The target is a DUF4123 domain-containing protein from Ideonella sakaiensis.

Target sequence: MRTQLWRDAAEASVYVVLDGAQNPTLLDVFFEHPDLGHECLMGGVLEPDMQEVAPYVVALPEEHPFTEWLLAQGWAQNWGVFAISPGDLGDVWRHLRRTFRVQSPEGEVLYFRFYDPRVLRAFLPTCDTGQLKEFFGPVRHFLCEDEAGQGALLYSLAEDGTLVTQAVAGKGA

Starting nanobody, numbered sequentially along the chain: QVQLVESGGGLVQPGRSLRLSCAASGYTSSIFEMAWYRQAPGKQRELVASILWNGITIYADSVKGRFTISRDNGKNTVYLQMNSLKPEDTAVYYCNVNAPRYWGQGTQVTVSS

Predicted starting complex, target first:
């Protein structure tokens, strides 16, 4: 899994989208690691109780105490999904925020929890090529734990826009 | 103003069933995800089940095969059929729409002899 995340490190960065509602200590962890780039997908100024449950995108360095903590403690816990992109944090954040905030036909903002591995695994196979293009945007690959939690799934788009799903080694590989 | 009203909780013996329902009012439709969470004393709130707009369902491992989530889009209502209840299912159950935004007040489920 680690090899898959940073395979293209010269050309792309690794990001993780973490569900604050699944990990209430997340803001404390950010405070302990001020060098980590992160952004809230809710955006704007939030009330403190909303900050604690919001989803966050984090620029994930390969060799870092946060990365070690995340992979050791968070695997198979439905904490979040990984994104691999040549875009910077701002580019990825803007895209993922648009994916998160879905507008209903009536104009109401709805929140799509794509960053839950259970949701992502259920959603991507139902998409047509147009939906896949919009979902991926500047993201080259998504990666999350498989249903059993022992392995991982790597998602990509083929040149024709179809979904490619690869089973890869999970934690510890 | 969106309001969520849960009902169907209560005290039941192990092995019995309950059906929870949650009616959303003041909502314009196009609900992307409707879900049930639960919180037992001294524990964090956890997802029990959710159902997406396209009918895809998600369950916590602890309830798979015993609980069934469904929705009635015409009534903006989500249901949780809870079969083969166990004492560890004892919790306050919360209806959720459009997480993390809208939550119900909760309904108590107690499984005890």
């Amino acid at each position: 899994m680690r090899t898959q995340l940073w395979r293209d490190a010269a050309e792309a960065s690794v990001y993780v989208v973490l569900d604050g509602a699944q990990n209430p200590t997340l803001l404390d962890v950010f405070f302990e690691h001020p060098d980590l780039g992160h952004e809230c997908l809710m955006g704007g100024v939030l009330e403190p109780d909303m900050q604690e449950v919001a989803p966050y995108v984090v620029a994930l360095p390969e060799e870092h105490p946060f990365t070690e903590w995340l992979l050791a403690q968070g695997w198979a816990q439905n904490w979040g999904v990984f994104a691999i992109s040549p875009g910077d944090l701002g580019d990825v954040w803007r895209h993922l925020r648009r994916t998160f905030r879905v507008q209903s036909p009536e104009g109401e903002v709805l929140y799509f929890r794509f960053y839950d591995p259970r949701v992502l695994r259920a959603f991507l196979p139902t998409c047509d090529t147009g939906q896949l293009k919009e979902f991926f945007g500047p993201v080259r690959h998504f990666l999350c734990e498989d249903e059993a939690g022992q392995g991982a799934l790597l998602y990509s788009l083929a040149e024709d826009g179809t979904l490619v799903t690869q089973a890869v080694a999970g934690k510890g590989a | 103003q969106v309001q969520l009203v849960e009902s169907g909780g209560g005290l039941v013996q192990p092995g019995r069933s309950l059906r929870l329902s949650c009616a959303a009012s003041g909502y314009t439709s196009s609900i992307f995800e409707m879900a049930w969470y639960r919180q037992a004393p001294g524990k964090q709130r956890e997802l029990v089940a959710s159902i997406l707009w396209n009918g895809i369902t998600i369950y916590a491992d602890s309830v798979k095969g015993r609980f069934t989530i469904s929705r009635d889009n015409g009534k903006n209502t989500v249901y949780l059929q809870m079969n083969s209840l166990k004492p560890e299912d004892t919790a306050v159950y919360y209806c959720n729409v459009n997480a993390p935004r809208y939550w119900g007040q909760g309904t108590q489920v107690t499984v005890s002899s």

All structures and outcomes here are computed predictions, and none has been measured in a lab.

The first candidate makes T28S in CDR1 and S50T in CDR2, and predicted binding is weaker than for the starting design, which remains the reference. In the reference, binder Thr28 rests against target Glu106, while Ser50 only grazes target Arg113. The replacements remove one methyl group and add another. The candidate cannot be placed reliably, and the old contacts do not explain why such small changes matter.

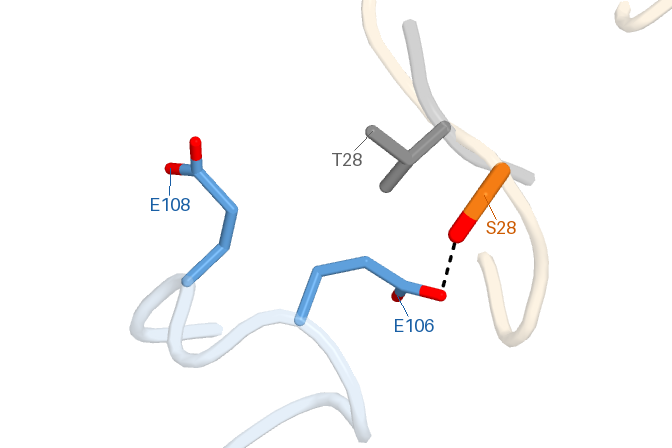
T28S near target Glu106 and Glu108, with the old side chain in gray, the new one in orange and target residues in blue. In every panel, a dashed line is a polar contact in that particular model; the text counts only contacts that most of the models share.

With S30G and E33L, both in CDR1, predicted binding is weaker. Binder Ser30 makes little contact with target Leu110, but Glu33 forms a salt bridge with target Arg113. Leucine cannot pair with that charge, and glycine may loosen the loop. Either could explain why no dependable pose emerges.

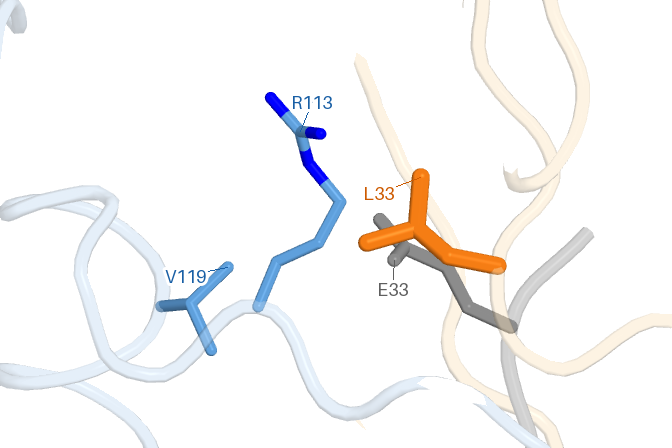
E33L with target Arg113 and Val119.

A99K and Y102K put two lysines into CDR3, and predicted binding weakens. In the reference, binder Ala99 lies at the edge of target Tyr111 and Arg113, and Tyr102 has no lasting contact. The new pose is uncertain, but a long, positive side chain at 99 could be crowded or repelled by the target's arginine.

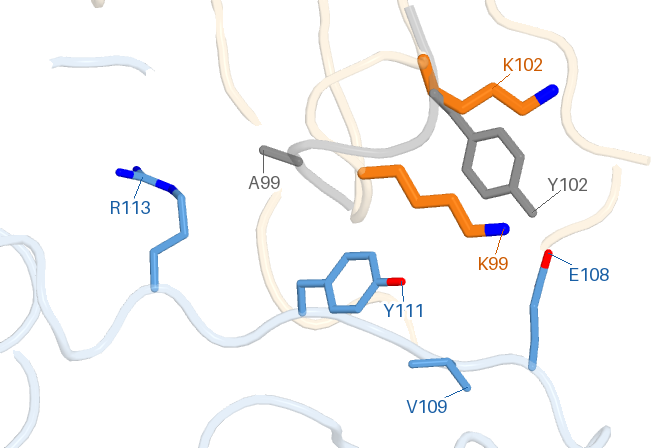
A99K and Y102K with target Glu108, Val109, Tyr111 and Arg113.

Combining F32R in CDR1 with I58F in CDR2 gives weaker predicted binding. Binder Phe32 sits against target Leu110 and Phe112, and Ile58 against target Arg118 and Val119. Arginine would bring charge to a hydrophobic patch, and a ring at 58 may be too bulky, though the placement is too doubtful to check either idea.

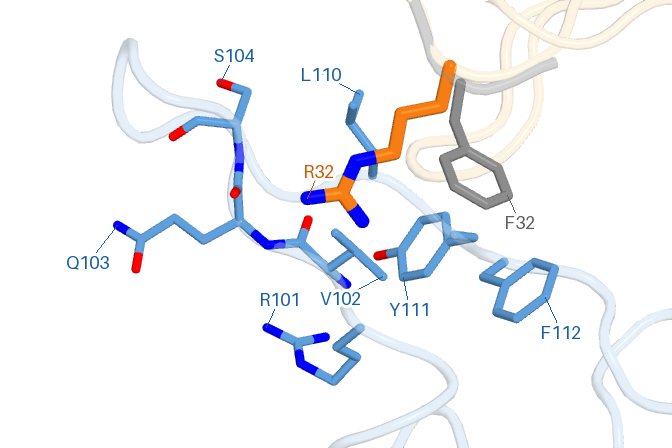
F32R, laid onto the reference's pose, with target residues including Leu110, Tyr111 and Phe112.

For F32I in CDR1 and P100L in CDR3, predicted binding is much stronger. Binder Ile32 keeps the phenylalanine's contacts with target Leu110 and Phe112. Where Pro100 met target Met42 and Tyr111, Leu100 reaches Met42, Met50 and Val53, a nonpolar group well suited to leucine.

Nearby, binder Ala99 settles against target Tyr111, Arg101 hydrogen-bonds to the backbone of target Val109, and Tyr102 hydrogen-bonds to target Glu108, although binder Tyr27 leaves target Leu110. Removing proline may let CDR3 fit more closely, but the two replacements are not tested apart. Both enter the reference.

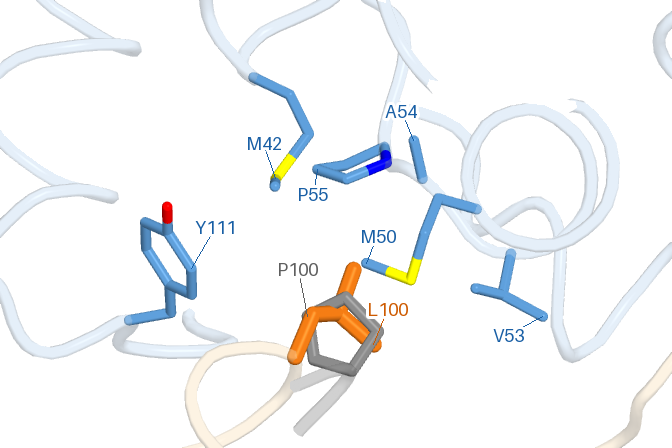
P100L with target residues including Met42, Met50, Val53 and Tyr111.

T28I in CDR1 and I58V in CDR2 make predicted binding stronger. Binder Thr28 now only brushes target Glu106, and Ile28 has no persistent contact at all. The smaller Val58 still meets target Arg118 and Val119. Elsewhere, binder Ser29 comes against target Glu106 and Ile56 against target Thr126, while Leu100 loses target Val53. The gain may reflect a small shift of the whole binder, and this candidate becomes the reference.

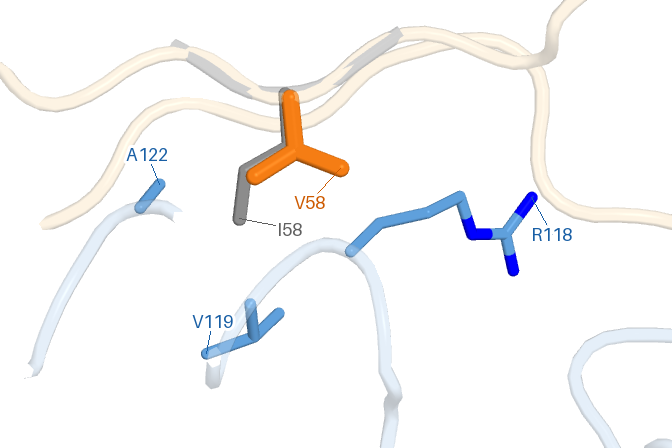
I58V, with the old binder laid onto the new pose, beside target Arg118, Val119 and Ala122.

Under S29E in CDR1 and N98T in CDR3, predicted binding is much weaker. Binder Ser29 touches target Glu106 and hydrogen-bonds to Glu108, so a glutamate here would face acidic neighbors. Binder Asn98 by now only skims target Leu110 and Tyr111. No reliable pose is found, and charge repulsion is a plausible but unproven cause.

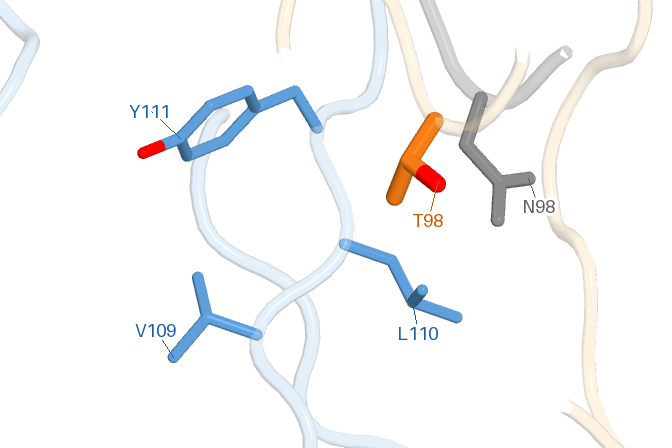
N98T with target Val109, Leu110 and Tyr111.

The pair S30F in CDR1 and L52V in CDR2 leaves predicted binding far weaker. Binder Ser30 lies loosely beside target Ser104, Pro105, Glu106 and Leu110, and Leu52 just reaches target Val119. A rigid ring may fit poorly at 30, and valine may fall short at 52, but the candidate has no trustworthy placement to show this.

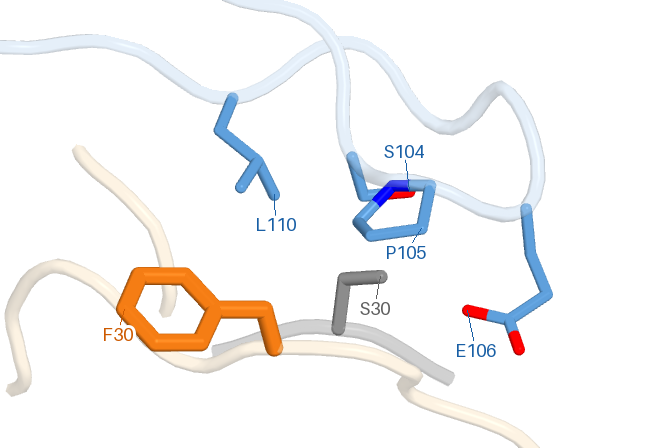
S30F with target Ser104, Pro105, Glu106 and Leu110.

At the same positions, S30E and L52F yield stronger predicted binding. Both turn marginal contacts into firm ones: binder Glu30 lies against target Leu110, presumably through its nonpolar stem, and Phe52 against target Phe112 and Val119. The larger ring plausibly fills hydrophobic space that leucine leaves open. Binder Tyr27 also gains packing and a hydrogen bond with target Glu106, and Ser50 hydrogen-bonds to target Arg113. The reference takes both replacements.

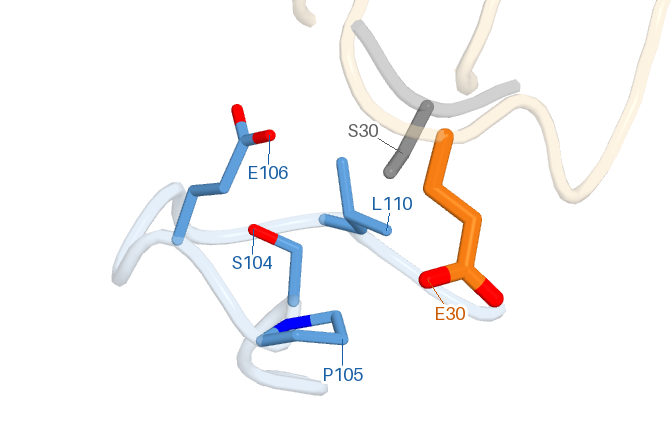
S30E with target Ser104, Pro105, Glu106 and Leu110.

With E33Y in CDR1 and W53I in CDR2, predicted binding becomes much weaker. Tyrosine cannot keep the salt bridge from binder Glu33 to target Arg113, and isoleucine lacks the broad ring that Trp53 lays against target Phe112 and Phe123. Either loss could account for the unsettled pose.

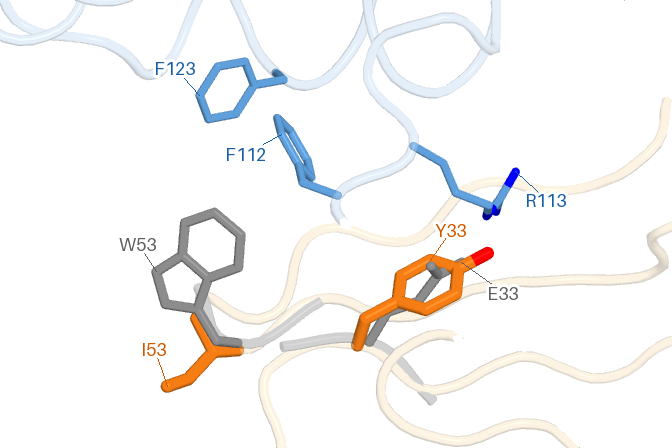
E33Y and W53I, laid onto the reference's pose, with target Phe112, Arg113 and Phe123.

I32V in CDR1 and N98S in CDR3 produce far weaker predicted binding. Binder Val32 keeps target Leu110 and Phe112 and adds Val102. Ser98 meets target Leu110 and hydrogen-bonds to the backbone of Tyr111, residues that Asn98 hardly reaches. Binder Leu100 regains target Val53, while Ser29 loses its contact with target Glu106 and its hydrogen bond to Glu108. That loss may contribute, but the contacts do not explain so large a drop.

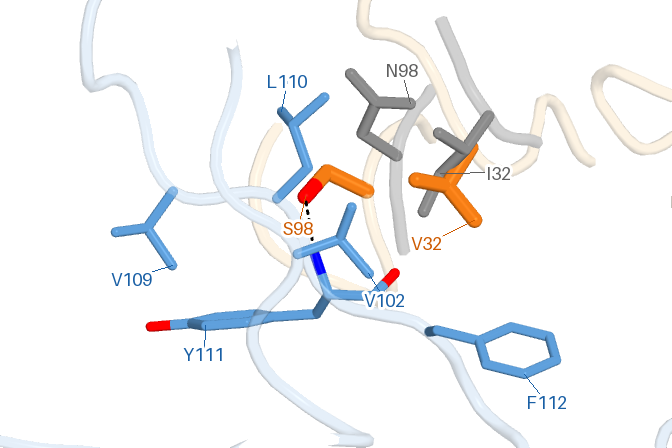
I32V and N98S with target Val102, Val109, Leu110, Tyr111 and Phe112.

Two CDR2 replacements, F52L and I56Q, make predicted binding much weaker, and the pose becomes unclear. The first removes the ring lying against target Phe112 and Val119. The second puts a polar amide where binder Ile56 covers target Ala122, Phe123 and Thr126. Earlier references tolerate Leu52, which casts suspicion on glutamine without isolating it.

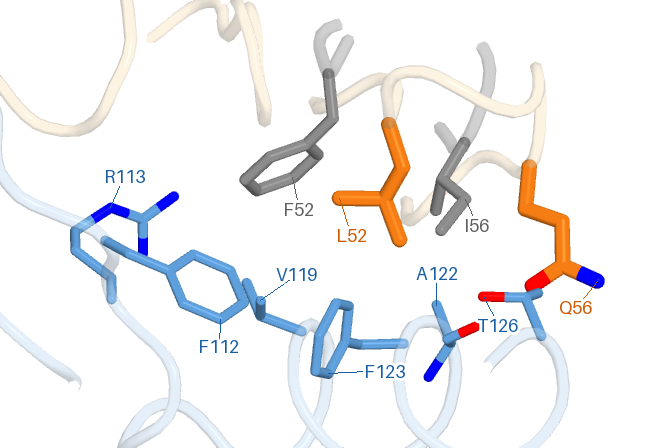
F52L and I56Q with target residues including Phe112, Val119, Ala122, Phe123 and Thr126.

For S50Q in CDR2 with N98I in CDR3, predicted binding is far weaker. Binder Ser50 hydrogen-bonds to target Arg113, and glutamine may be too long to do so from the same spot. Isoleucine removes the amide of Asn98, at the fringe of target Leu110 and Tyr111. The resulting arrangement is too uncertain to interpret.

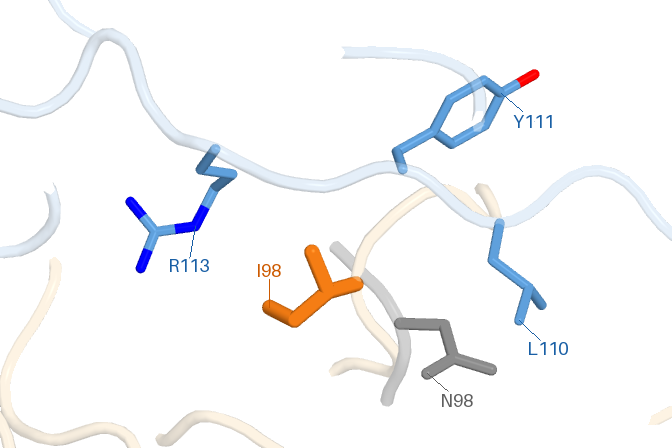
N98I, laid onto the reference's pose, with target Leu110, Tyr111 and Arg113.

When S50E in CDR2 accompanies L100W in CDR3, predicted binding is much weaker, with no convincing placement. Glutamate could in principle pair with target Arg113, but it is longer than serine and adds a charge near binder Glu33, which already does so. Tryptophan may overfill the space where binder Leu100 meets target Met42, Met50 and Tyr111.

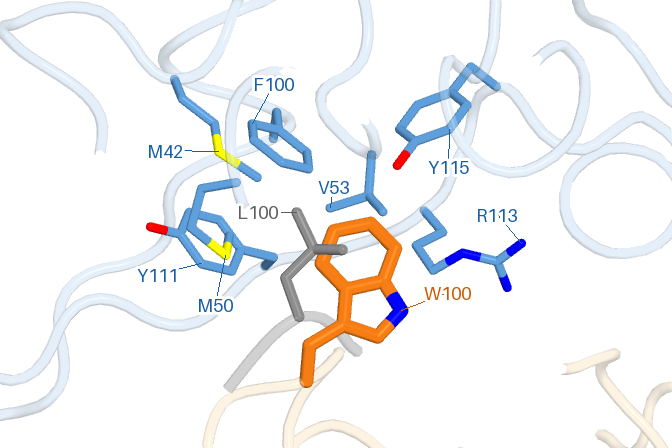
L100W with target residues including Met42, Met50, Val53 and Tyr111.

S50R in CDR2 and R101N in CDR3 lead to far weaker predicted binding and an unresolved pose. Arginine at 50 would set a positive charge against target Arg113 in place of serine's hydrogen bond. Binder Arg101 lies against target Glu108 and Tyr111, forms a salt bridge with Glu108 and hydrogen-bonds to the backbone of Val109. The short, neutral asparagine cannot keep the salt bridge.

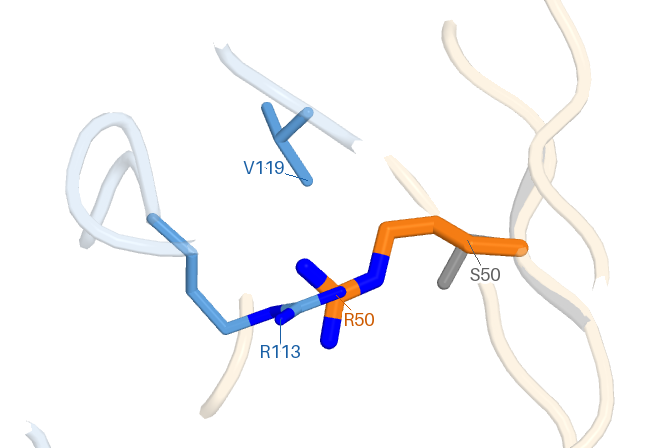
S50R, laid onto the reference's pose, with target Arg113 and Val119.

The best design overall carries T28I, S30E, F32I, L52F, I58V and P100L. Its predicted binding is much stronger than the starting design's, and its interface is modelled with confidence.

Final sequence: QVQLVESGGGLVQPGRSLRLSCAASGYISEIIEMAWYRQAPGKQRELVASIFWNGITVYADSVKGRFTISRDNGKNTVYLQMNSLKPEDTAVYYCNVNALRYWGQGTQVTVSS

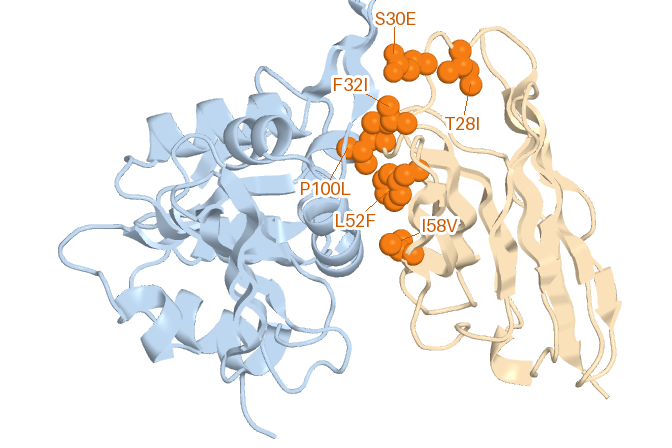
The final complex, with the target in pale blue, the binder in pale orange and side chains that differ from the start as orange spheres.

The predictions favor well-fitted hydrophobic side chains at the heart of this interface, though every replacement is judged as part of a pair. Binder Ile32 covers target Leu110 and Phe112, and Leu100 covers target Met42, Met50 and Tyr111. In CDR2, the aromatic Phe52 and Trp53 and the aliphatic Ile56 and Val58 cover target Phe112 and the helix from Arg118 to Thr126.

They also favor specific polar partners: binder Glu33 and a small Ser50 for target Arg113, and binder Tyr27, Ser29, Arg101 and Tyr102 for target Glu106 and Glu108. In the framework, binder Lys64 pairs with target Glu147, although Asp61 leaves a like charge nearby. Binder Asn98 seems worth keeping despite its light contact, since every candidate that changes it has much weaker predicted binding.

The predictions argue against charged or polar groups at binder positions 32 and 56, an acid at 29, a positive charge near target Arg113, and losing the salt bridges at 33 and 101. They also discourage anything larger than serine at 50 and bulky rings at 30, 58 and 100.